Side chain swaps in a nanobody against a bacterial DUF2442 protein

The starting design was a 126-residue nanobody that sat against a bacterial DUF2442 domain-containing protein, mostly through its CDR3 loop. Structures and binding verdicts here all came from computation, and none was measured in a lab. Numbering runs sequentially along each chain, with no antibody scheme.

Target: MYPRIKNVVPTDDYKLILTFTNDEVKVFDVTPYLNKGFFKQLKDESYFKSVKAFMDSIQWKNGQDFCPDVLYLDSKNKESTTNSFG

Starting nanobody: QVQLVESGGGLVQAGGSLRLSCAVSGRTSIIKGMGWFRQAPGKEREFVAGILLIGDRTYVADSAKGRFTISRDNAKNSVYLQMDSLKPEDTALYYCAASTVAFSSGTYEEDMYDYWGQGTQVTVSS

In CDR3, V101 rested on the target's Y33 and K36, A102 on V70, and M112 on K36 and F39. The binder's E109 lay against G37 and F38 and hydrogen bonded to the F38 backbone, while its D111 and D114 formed salt bridges with the target's K40 and K36, respectively. From CDR2, I54 touched the target's C67 and D69, and from CDR1, K32 paired with its D74. At each step, a script made swaps in the best design so far, which I call the parent.

The first step was T to R at position 107, in CDR3, and the variant was predicted to bind more strongly than the parent. Neither side chain kept a steady contact with the target, so the contacts did not explain the gain. R107 was carried forward.

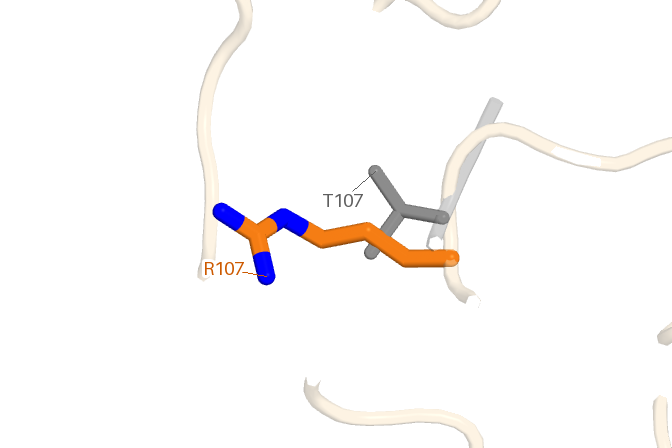
T to R at position 107, with no target residue near enough to draw; in the close-ups, old side chains are gray, new ones orange and target residues blue. Here and below, any dashes link polar atoms that lie close in one sampled model; only those that persist from model to model count as bonds in the text.

Next came V to I at position 101, which was flagged for a possible loss of computed affinity. Isoleucine touched the same target residues as valine: P32, Y33 and K36. Its extra carbon found no new partner and may have crowded the spot. The parent kept V101.

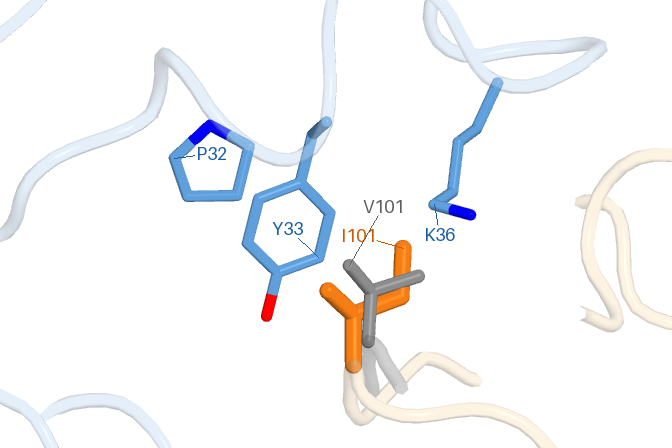
V to I at position 101, beside the target's P32, Y33 and K36.

Swapping M to E at position 112 badly compromised predicted affinity. Methionine had lain against the target's K36, G37 and F39, and with glutamate the binder could not be placed reliably. A carboxylate is costly to pull out of water and set against an aromatic ring, and the nearby lysine apparently did not compensate. M112 stayed.

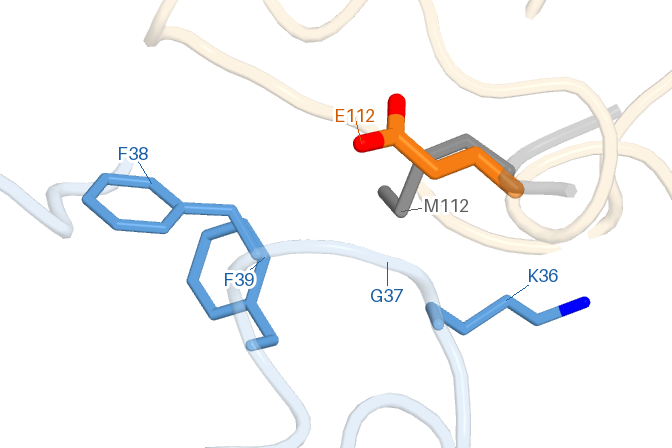
M to E at position 112, with target residues K36, G37, F38 and F39.

With E to D at position 110 and M to E at position 112 in place, the binder was modelled as binding far worse. E110 had no lasting target contact, and the variant had no trustworthy pose. Since E112 alone had done as badly, this said little about D110. Neither was kept.

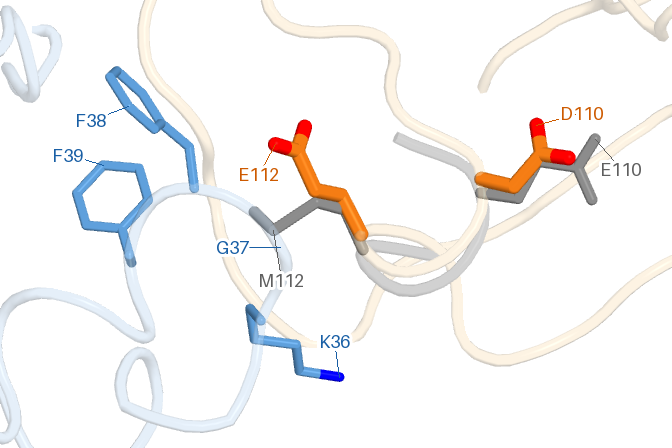
M to E at position 112 and E to D at position 110, with the target's K36, G37, F38 and F39.

Once S to N at position 105 was in the sequence, expected affinity was much lower. The serine had touched the target's F38 and hydrogen bonded to D65, a loop residue, with both side chain and backbone taking part. Asparagine left the binding mode uncertain. It is polar too, but its amide probably could not reproduce the geometry of the hydroxyl. The parent was unchanged.

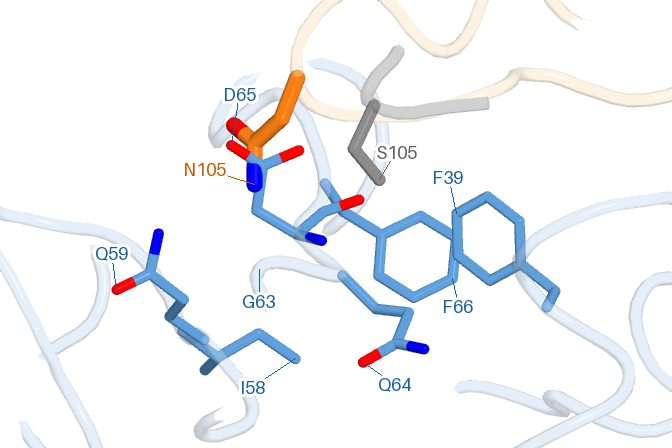
S to N at position 105, overlaid on the parent's pose, near target residues including Q59, G63, Q64 and D65.

The variant with S to Y at position 105 and M to L at position 112 was predicted to bind far more weakly than the parent. It gave up both the serine at the target's D65 and the methionine at F39, and no dependable pose emerged. A bulky ring or a branched leucine might have fitted poorly, but the blame could not be divided. Both were dropped.

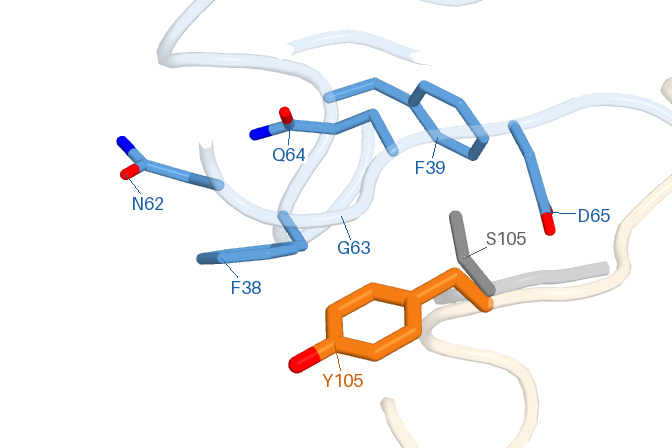
S to Y at position 105, with the target's F38, F39 and N62 through D65.

Pairing V to I at position 101 with S to G at position 104 raised a flag for lower predicted affinity. I101 again met the target's P32, Y33 and K36, while glycine lost the hydrogen bond S104 had made to D65. That may have cost something, but I101 was already unfavorable alone. The parent stood.

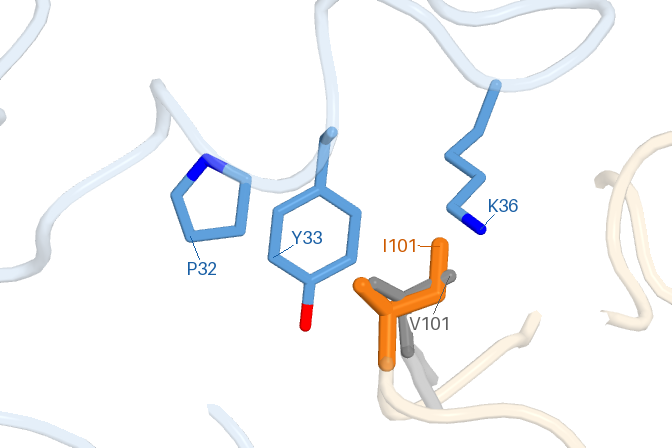
V to I at position 101, from the variant with G104, against the target's P32, Y33 and K36.

Changing I to M at position 54 and V to L at position 101 reduced modelled affinity. In this parent, CDR2's I54 touched the target's L73 and D74, whereas methionine touched V70 and L73. Leucine at 101 kept valine's partners, so a larger side chain again reached nothing new. The two effects could not be separated, and neither swap went forward.

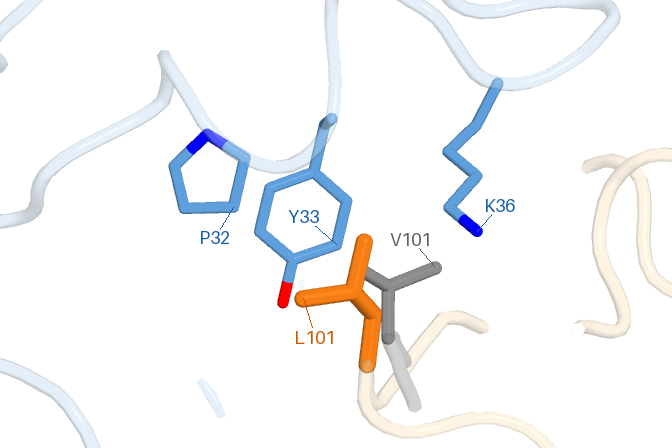
V to L at position 101, next to the target's P32, Y33 and K36.

With S to Q at position 105 and E to L at position 109, the binder was predicted to bind better, and its pose shifted. Q105 kept a backbone hydrogen bond to the target's D65, but lay against the target's F54 and M55 where serine had touched F38. Glutamine's longer reach plausibly let it use that nonpolar surface. L109 sat on the target's G63, giving up glutamate's contacts with G37 and F38. A glycine leaves backbone exposed, which a leucine can cover closely.

Elsewhere, the binder's R57 gained a salt bridge with D69, and V101 left P32 and picked up F39 and F66. The binder's K32 lost its bridge to D74, and its I54 came off L73. The gain belonged to the pair, and both swaps entered the parent.

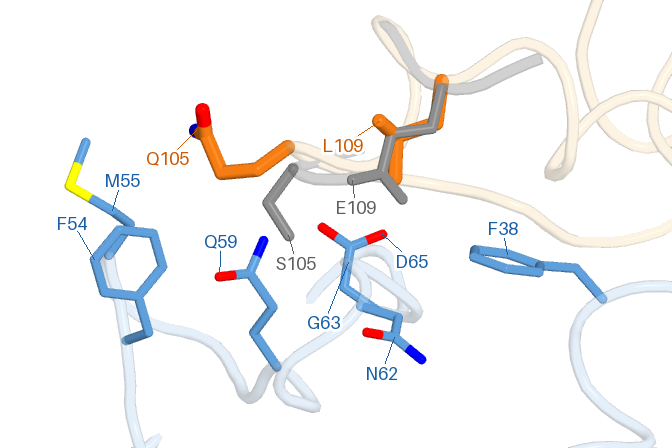
S to Q at position 105 and E to L at position 109, with the old binder overlaid on the new pose, near the target's F38, F54, M55, G63 and D65.

Once S to G at position 104 and L to E at position 109 were in, computed affinity was far lower. G104 lost the backbone hydrogen bond to the target's D65. The binder took a different pose, with E109 away from G63 and back at G37 and F38, hydrogen bonded to the F38 backbone. Recovering those old contacts was evidently not enough, and the parent was retained.

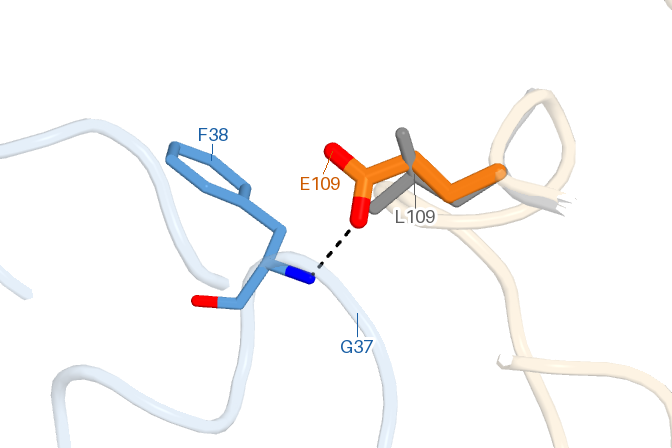
L to E at position 109, with the old binder overlaid on the new pose, beside the target's G37 and F38.

The variant with only L to E at position 109 was expected to show much weaker binding than the parent. With leucine gone from the target's G63, no convincing pose was found. Glutamate had been tolerated alongside S105, so Q105 seemed to depend on its partner at 109. L109 stayed.

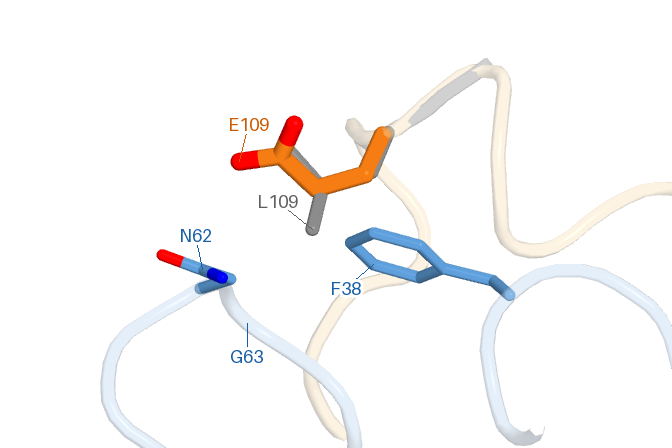
L to E at position 109, overlaid on the parent's pose, near the target's F38, N62 and G63.

S to G at position 104 together with M to E at position 112 was flagged for a large predicted loss of affinity. In the parent, S104 bonded through its backbone to the target's D65, and M112 lay on F38 and F39. The variant's placement was unreliable. A charge against those rings was a likely culprit, though glycine may also have loosened the loop. Neither was adopted.

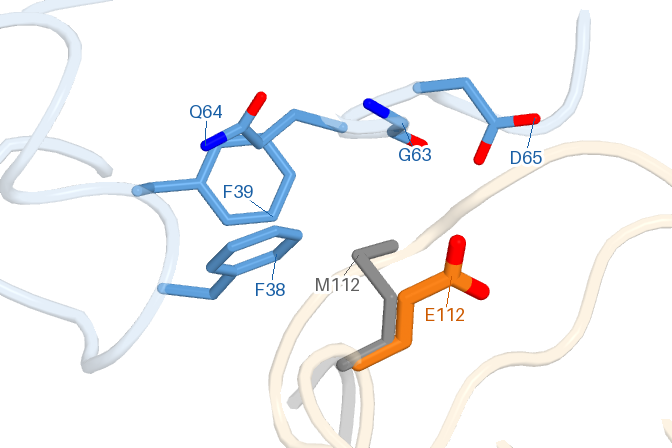
M to E at position 112, overlaid on the parent's pose, with target residues including F38 and F39.

Swapping V to T at position 101 and D to A at position 111 boosted predicted affinity. Threonine, which is about valine's size, stayed on the target's F39 and F66 but no longer touched Y33. Alanine kept aspartate's contact with F38, plausibly a more comfortable match without the charge. The binder's T100 also gained a backbone hydrogen bond to K36. Neither swap was tested alone, and both were carried forward.

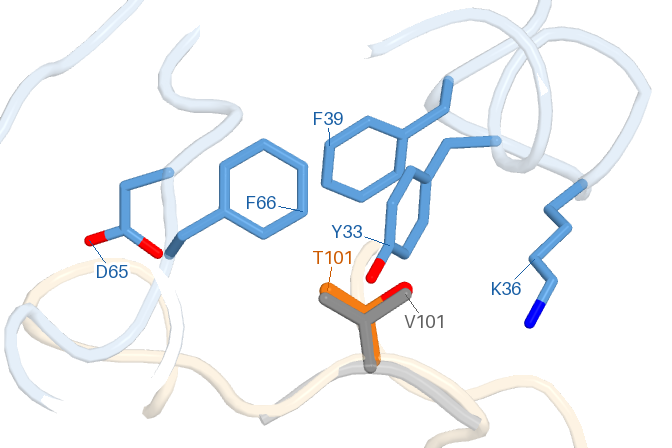
V to T at position 101, among the target's Y33, K36, F39, D65 and F66.

With T to W at position 100 and M to R at position 112, the binder looked far worse in the prediction. T100 had supplied the backbone bond to the target's K36, and M112 had covered F38 and F39. The variant could not be positioned with confidence. Either the bulk of tryptophan or the charge of arginine could have been responsible. The parent remained.

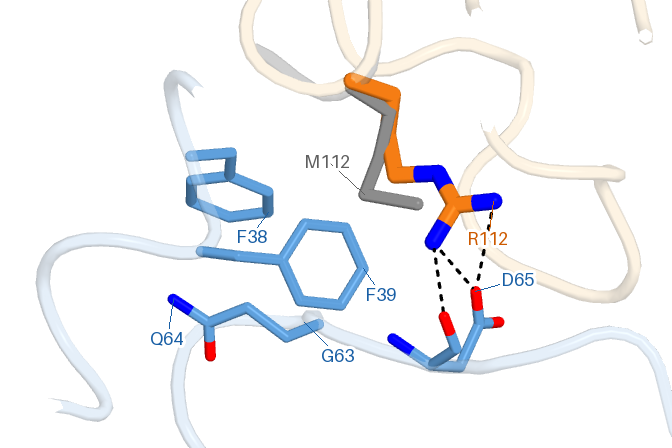
M to R at position 112, with the target's F38, F39, G63, Q64 and D65.

Once L to A at position 109 was made, modelled affinity fell sharply. Alanine made no steady contact where leucine had covered the target's G63, and the binder's T100 lost its bond to K36. Being nonpolar was apparently not enough here without leucine's reach, and L109 was kept.

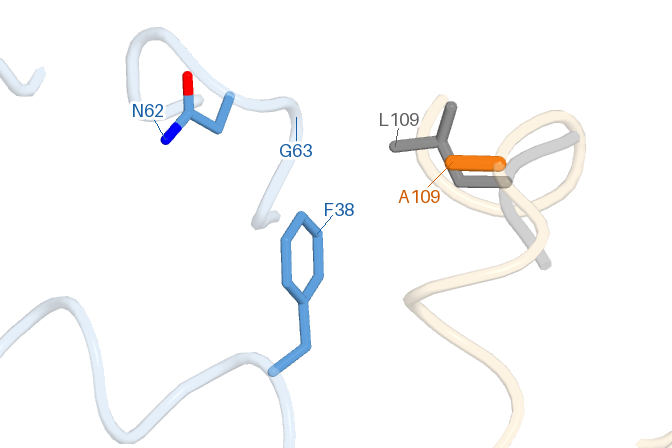
L to A at position 109, near the target's F38, N62 and G63.

The variant with A to L at position 102 and D to F at position 114 was predicted to bind far more weakly than the parent. A102 had made a backbone-to-backbone hydrogen bond with the target's C67, while D114 only grazed G37. No reliable pose remained. Leucine may have forced the backbones apart, but phenylalanine could not be cleared either. Both were discarded.

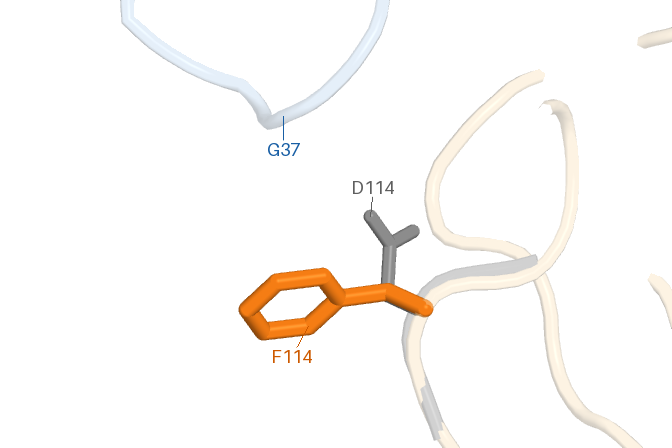
D to F at position 114, overlaid on the parent's pose, beside the target's G37.

The best design overall carried T101, Q105, R107, L109 and A111. It was predicted to bind far better than the start, with a confidently modelled interface.

Final nanobody: QVQLVESGGGLVQAGGSLRLSCAVSGRTSIIKGMGWFRQAPGKEREFVAGILLIGDRTYVADSAKGRFTISRDNAKNSVYLQMDSLKPEDTALYYCAASTTAFSQGRYLEAMYDYWGQGTQVTVSS

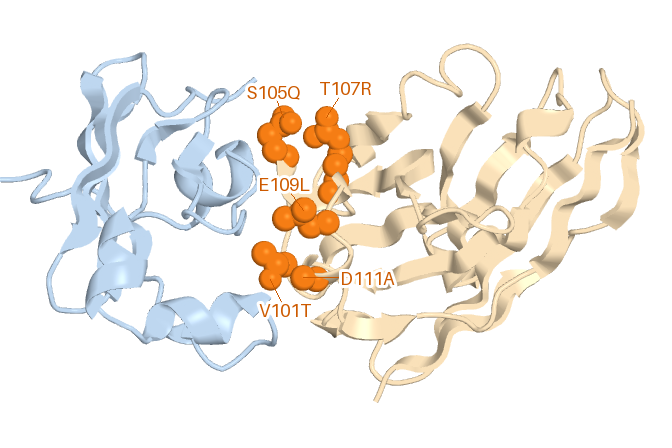
The whole final complex, with the target pale blue, the binder pale orange and the side chains that differ from the start as orange spheres.

For this target, the predictions favored a CDR3 that hydrogen bonded through its backbone: T100 to the target's K36, A102 to C67, and S104, Q105 and G106 to D65. Around those bonds, they favored uncharged side chains on the target's aromatic patch, with a compact T101 on F39 and F66, A111 on F38, and M112 on F38 and F39. Q105 on the target's F54 and M55 was favored together with a leucine at 109 to cover G63. From CDR2, L52 and I54 gave nonpolar contact with C67 and V70, and R57 paired with D69, although it also sat near the like charge of the target's R4.

The clearest things to avoid, by these predictions, were glutamate at 112, asparagine at 105, isoleucine at 101 in the original pose, and glutamate or alanine at 109 once Q105 was present. Glycine at 104, bulky residues at 100, 102, 105 and 114, and other replacements for M112 also appeared only in losing designs, but always alongside another swap, so the case against each was weaker.